Biochemist: What surface of the target does this nanobody cover?

Structural biologist: A patch of loops and short strands, mixing charged and hydrophobic side chains, on a gamma-butyrobetaine hydroxylase-like N-terminal domain-containing protein from Pseudomonadota. All structures and outcomes here come from computation, not experiment.

Biochemist: The target sequence is: MSSWPTEIRLSKDRRTLHVSFDDGASHALSAELLRVESPSAEVQGHGPTQKKTEPGKAEVEILSVEPVGHYAVKLTFDDMHDTGIFGWDYLRELGETGEAKMQAYLDALAAQGLSREPLRRR

The starting nanobody is: QLQLVESGGGLVQAGGSLRLSCTASGSTRAQGWFRQGPGKEREFVAVIRRKRGIIYYVDSVKGRFTISRDNAKNTLYLQMNSLKSEDTAVYYCAAIDINYSSKKYWGKGTRVTVSS

Folding the sequences together gives this model.
């Protein structure tokens, strides 16, 4: 049985989503992790081999957290990504495995010669 | 209510260039371009963020398209070089206004046709 969130709170700097569950688990999820692991088809594709390694997201911010029914939230990011629907089980998965997922992402960036650092205008 | 007016679309041969413009009626937190090709869903192309001037591109246009902004004219540009037939689409300007809304505002679109 999936546990239920008791709190979902966006940090003041909009870079951390705090999620607490009714079994006492509590996680601090970075906006970067949530963005690069977004469950949206734009990121995940239509199968496990189609997942995109999107560079340049180290400074992304969450603009809103909107309920979707009683089972998920939709996150809007300041790069205009708003197609990810994050269910409670997935938020817990990200909390439990987030360090491993970030390391895999950083390894994928390095293998492709890409950087997590964003482009900037002058 | 934020209004966005695009211009600069047209017919161009593959390998050619176009520059799209989008003038916003007010201040924006981010402005960007999306496109919708024949029979396809609208897809992200590029965005520029007000905070720190951060820019993102979709992979398929990197190195060919350049997004920029003239803050004095409140106008967003997309310089499109080395155009391919797959770039054929209606290009939409999009923006998120300065007032911490997450709602995207859309222009009417400008058509770009790339002939082979």

Numbering is sequential along each chain, with no antibody scheme. The opening round changes the binder's R to H at position 49 and R to E at position 52. What happens?

Structural biologist: R49 forms a salt bridge with target D78 and a hydrogen bond to the backbone of target E59, while R52 pairs with E59 near target R120. Predicted binding is weaker, so the starting design remains the current lead. H49 still hydrogen-bonds to D78, but both salt bridges disappear. Losing positive charge beside these acids probably hurts, though neither replacement is tested alone.

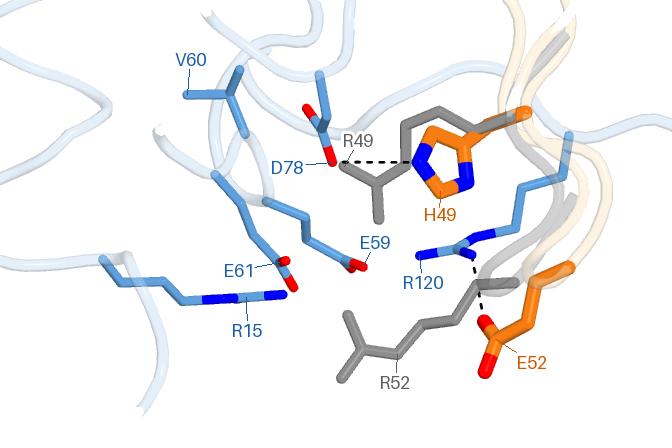
R to H at position 49 and R to E at position 52 near target E59, D78 and R120, with old side chains gray, new ones orange and target residues blue. Here and below, any dashes link polar atoms that lie close in one sampled model; some don't hold up in repeat predictions, and the text doesn't count them.

Biochemist: What about K to D at position 51?

Structural biologist: K51 makes a salt bridge with target E61. The replacement weakens predicted binding. D51 puts a negative charge next to E61, and the likely repulsion seems to outweigh the new bridges that binder R49 and R52 form with that glutamate.

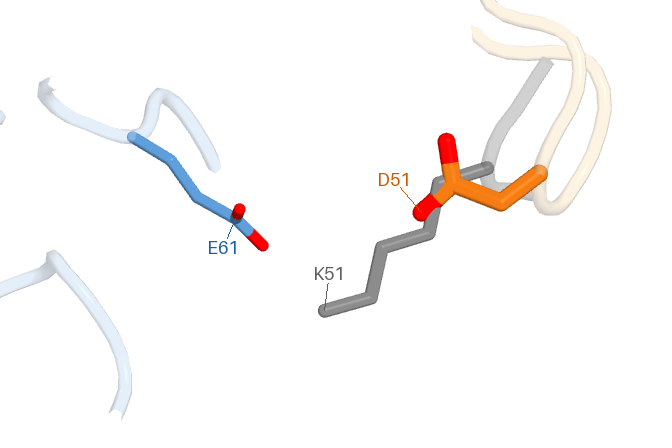
K to D at position 51, beside target E61.

Biochemist: And K to E at position 104?

Structural biologist: K104 rests against target M80 and pairs with target D82. Predicted binding is far weaker. The complex cannot be modelled reliably, so there are no new contacts to read, but an acid facing D82 would plausibly turn attraction into repulsion.

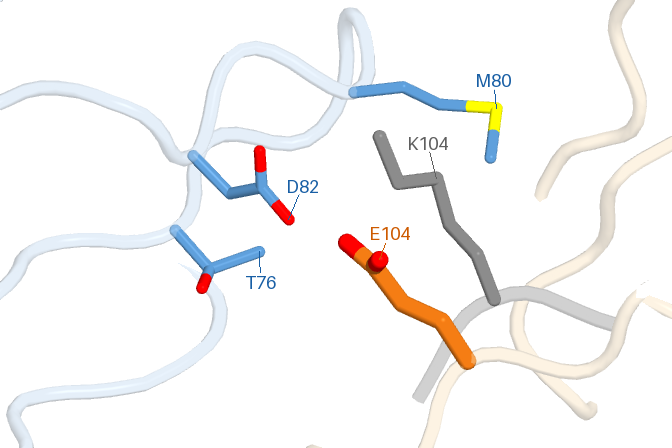
K to E at position 104, with target T76, M80 and D82.

Biochemist: How does S to P at position 102 fare?

Structural biologist: S102 hydrogen-bonds to target S64 and E66 and touches target T76. Predicted binding is essentially unchanged, and the serine stays. Proline lies against S64 without those hydrogen bonds, while binder Y100 gains contact with target L63. Either the bonds contribute little or the new packing compensates.

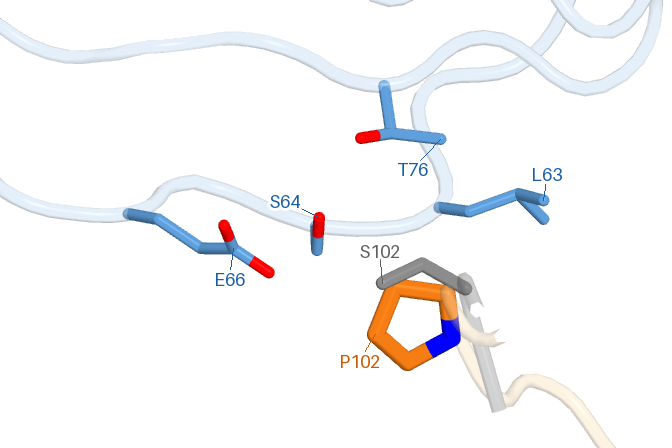
S to P at position 102, with target L63, S64, E66 and T76.

Biochemist: What does I to Y at position 55 do?

Structural biologist: I55 shares a backbone hydrogen bond with target L119 and leans on target R121. Predicted binding is stronger, making this the current lead. Y55 keeps the backbone bond and lies along target L119, R120 and R121. Binder Y57 trades its L119 contact for a hydrogen bond to R121, the backbone of binder I67 also bonds to R121, and binder Y56 reaches target G56. The broad ring probably helps seat the target's C-terminal strand.

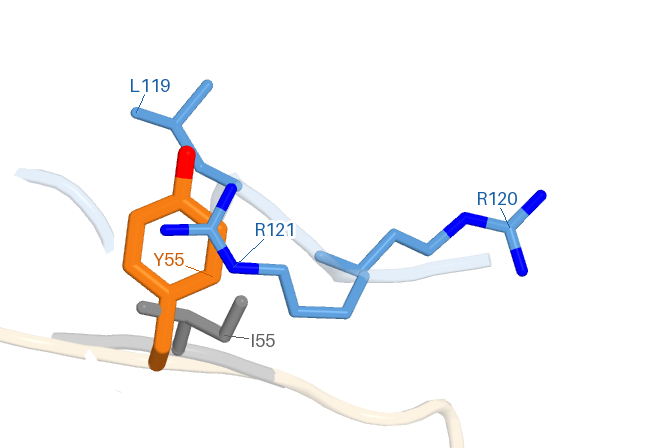
I to Y at position 55, with target L119, R120 and R121.

Biochemist: On that design, what follows from Y to A at position 55 with K to T at position 104?

Structural biologist: Y55 covers that strand, and K104 pairs with target D82. This round gives far weaker predicted binding, with no trustworthy placement of the binder. Presumably it loses both ring packing and a salt bridge, but their shares of the cost cannot be separated.

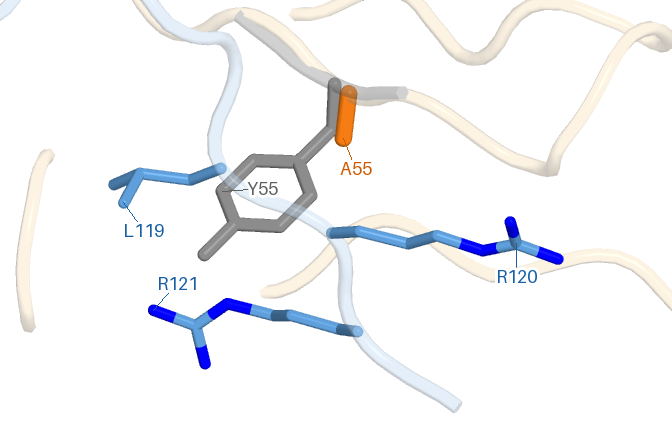
Y to A at position 55, with target L119, R120 and R121.

Biochemist: What about V to Y at position 47?

Structural biologist: V47 sits against target D79 and M80. Predicted binding becomes much weaker. Tyrosine keeps D79 but loses M80, while binder I48 parts from target R121 and binder Y56 shifts from target G56 to P55. The ring is probably too bulky here and displaces its neighbours.

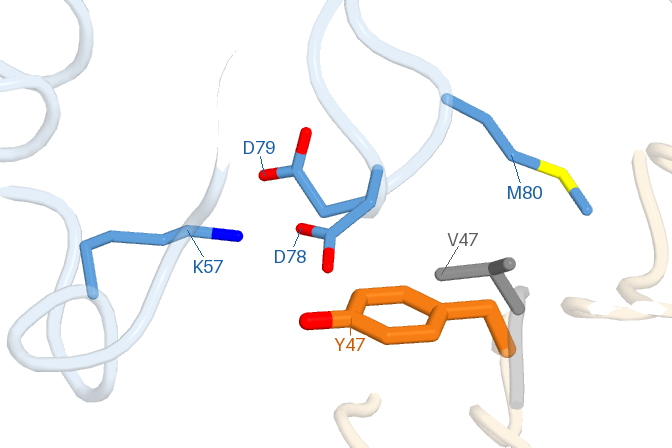
V to Y at position 47, near target K57, D78, D79 and M80.

Biochemist: And V to I at position 47, together with S to A at position 102?

Structural biologist: In the current lead, V47 touches target D79 and M80, and S102 touches target S64. The pair makes predicted binding weaker. I47 retains only M80, A102 meets target L63 and T76, and binder I48 again loses target R121. That echo of the tyrosine result suggests crowding at position 47, though the alanine may contribute.

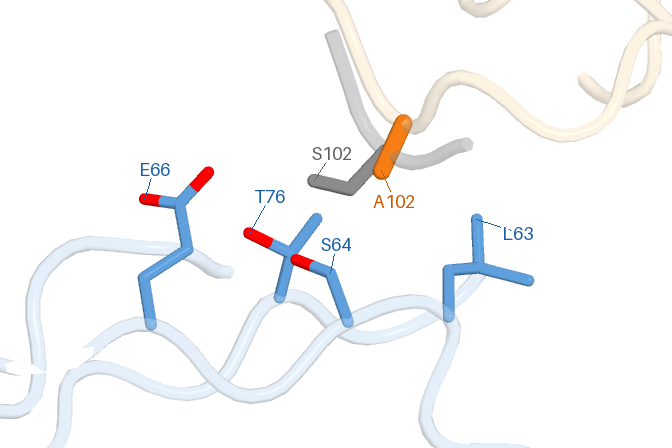
S to A at position 102, with target L63, S64, E66 and T76.

Biochemist: How about R to S at position 52 and S to V at position 101?

Structural biologist: R52 pairs with target E59 but also presses against the positively charged target R120, and S101 has no consistent partner. Predicted binding is stronger, and both replacements enter the current lead. S52 only grazes the target, V101 meets target L63, and binder I54 gains R120, although binder K51 loses its bridge to target E61. Relief of repulsion, added hydrophobic contact or both could be responsible.

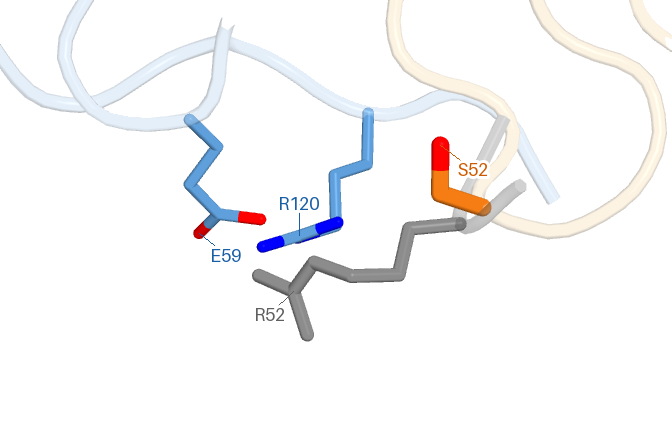
R to S at position 52, with target E59 and R120.

Biochemist: What comes of A to N at position 30?

Structural biologist: A30 just brushes target D78 and M80. With asparagine, predicted binding is weaker, despite a new hydrogen bond to the D78 backbone. The contacts do not explain this, though partly burying a polar amide can cost more than a hydrogen bond repays.

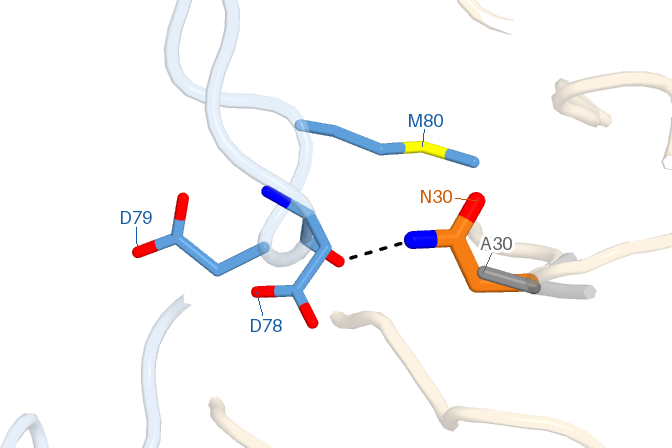
A to N at position 30, near target D78, D79 and M80.

Biochemist: And S to W at position 52?

Structural biologist: S52 makes only glancing contact with target R120 and R121. Predicted binding comes out weaker. W52 lies against target E59 and R120, and binder K51 regains its salt bridge, but binder I54 loses E59. A large side chain here may compete with its neighbour for the same surface.

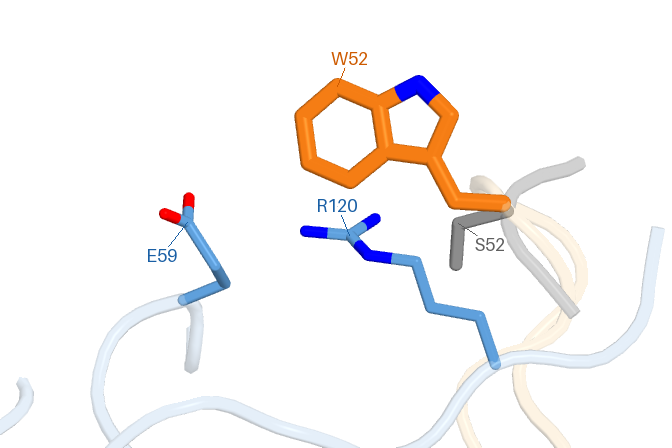
S to W at position 52, with target E59 and R120.

Biochemist: What does Y to P at position 56 do?

Structural biologist: Y56 hydrogen-bonds to the backbone of target G56 and nestles against target G56, K57 and D79. Proline gives weaker predicted binding. It reaches only target P55 and G56, binder I54 changes partners, and binder G53 loses its backbone bond to target R121. Removing the ring while constraining the backbone likely upsets this whole segment.

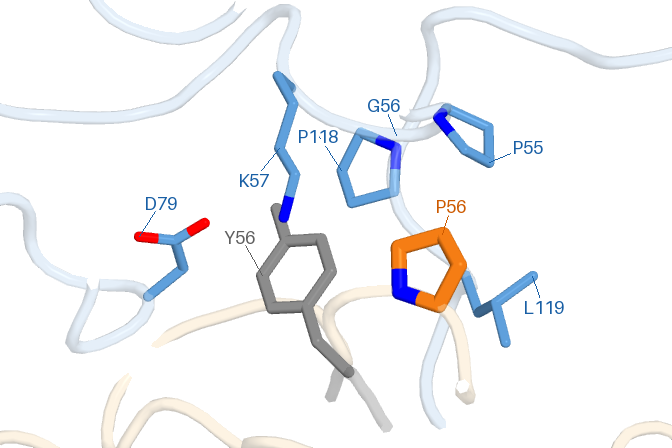
Y to P at position 56, near target P55, G56, K57 and D79.

Biochemist: What about Y to R at position 55 with Y to W at position 56?

Structural biologist: Y55 spans target L119 to R121, and Y56 contacts target G56, K57 and D79. Predicted binding is far weaker. R55 hydrogen-bonds to the target backbone but loses the tyrosine's packing, and binder Y57 and I67 lose their bonds to R121. W56 keeps much of the old contact pattern. I suspect the arginine, placed beside target arginines, but this round does not isolate it.

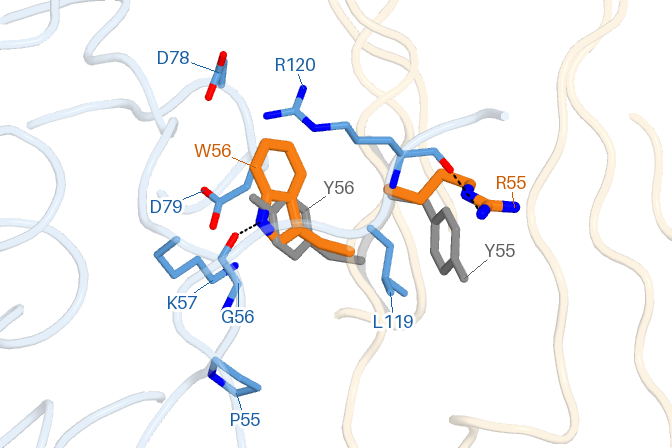
Y to R at position 55 and Y to W at position 56, near target G56, K57, D79, L119 and R120.

Biochemist: How does I to D at position 48 fare?

Structural biologist: I48 rests on target R121. Predicted binding weakens. Aspartate might be expected to pair with that arginine, yet it finds no lasting contact, and binder Y55 loses its packing against target L119 and R120. The isoleucine probably supports the local shape.

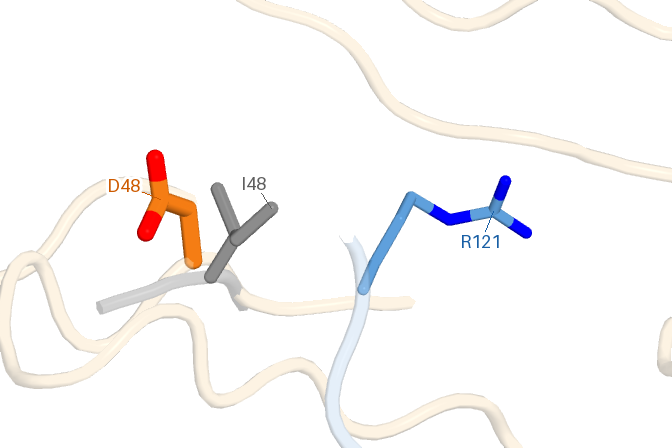
I to D at position 48, beside target R121.

Biochemist: And R to K at position 49?

Structural biologist: R49 lies against target D78 and forms a salt bridge with it. Predicted binding is stronger with lysine, which joins the current lead. K49 makes the same contacts, so they do not explain the gain. The slimmer charged group may simply fit more easily.

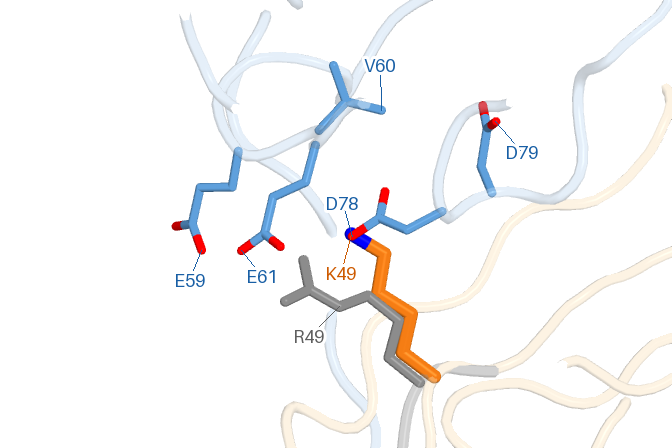
R to K at position 49, near target E59, E61, D78 and D79.

Biochemist: What about I to F at position 48 and I to L at position 96?

Structural biologist: I48 touches target R121, and I96 reaches target L63 and M80. Together the replacements yield weaker predicted binding. F48 has no stable target contact, while L96 keeps M80 but exchanges L63 for target D78. Shape seems to matter beyond hydrophobicity, at one position or both.

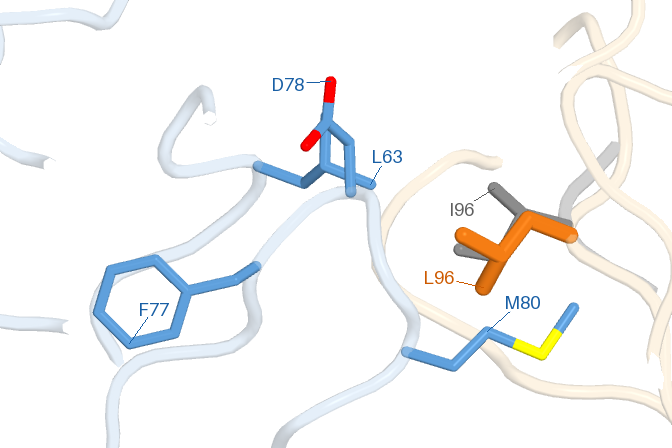
I to L at position 96, with target L63, F77, D78 and M80.

Biochemist: What happens with Y to W at position 55?

Structural biologist: Y55 has its backbone bond to target L119 and lies along target L119 to R121. Predicted binding is weaker. Tryptophan keeps the same partners, leaving the cause unclear, although its larger ring may fit less comfortably.

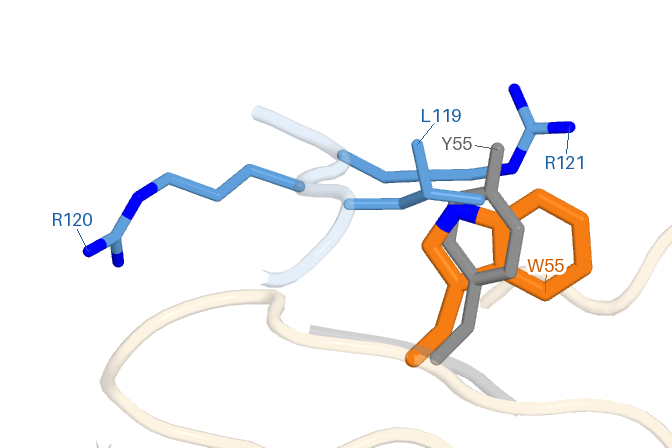
Y to W at position 55, with target L119, R120 and R121.

Biochemist: Which design is best overall?

Structural biologist: The one carrying R to K at position 49, R to S at position 52, I to Y at position 55 and S to V at position 101. Its predicted binding is far stronger than the starting design's, and its interface is modelled with confidence.

Its sequence is: QLQLVESGGGLVQAGGSLRLSCTASGSTRAQGWFRQGPGKEREFVAVIKRKSGIYYYVDSVKGRFTISRDNAKNTLYLQMNSLKSEDTAVYYCAAIDINYVSKKYWGKGTRVTVSS

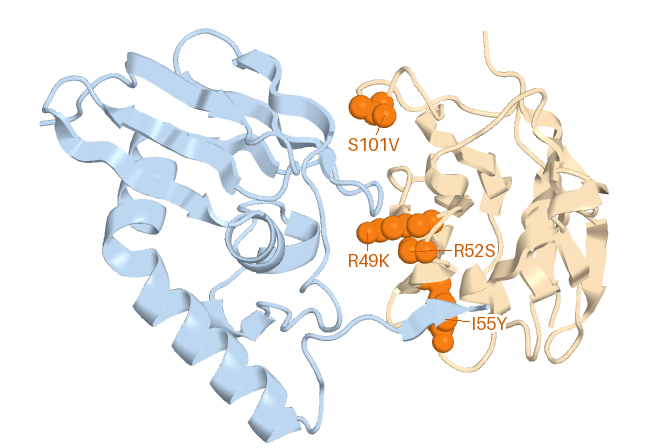
The whole final complex, with the target pale blue, the binder pale orange and side chains that differ from the start as orange spheres.

Biochemist: So what does this target want from a binder?

Structural biologist: The predictions favor lysines at binder positions 49 and 104, facing target D78 and D82. They favor hydrophobic cover for target M80, supplied by binder F34, V47, A94 and I96, with I96 and V101 also touching target L63. Along target L119 to R121, they favor backbone pairing through binder G53 and Y55, with tyrosine preferred over isoleucine or tryptophan at 55 and isoleucine retained at 48. Binder Y56 holds the target loop around G56, and a small residue appears to suit binder position 52.

The predictions argue against acids at binder positions 48, 51 and especially 104, large rings at 47 and 52, proline at 56 and asparagine at 30. On this surface, they favor matched charge and a side chain of fitting size over simply adding bulk or another hydrogen bond.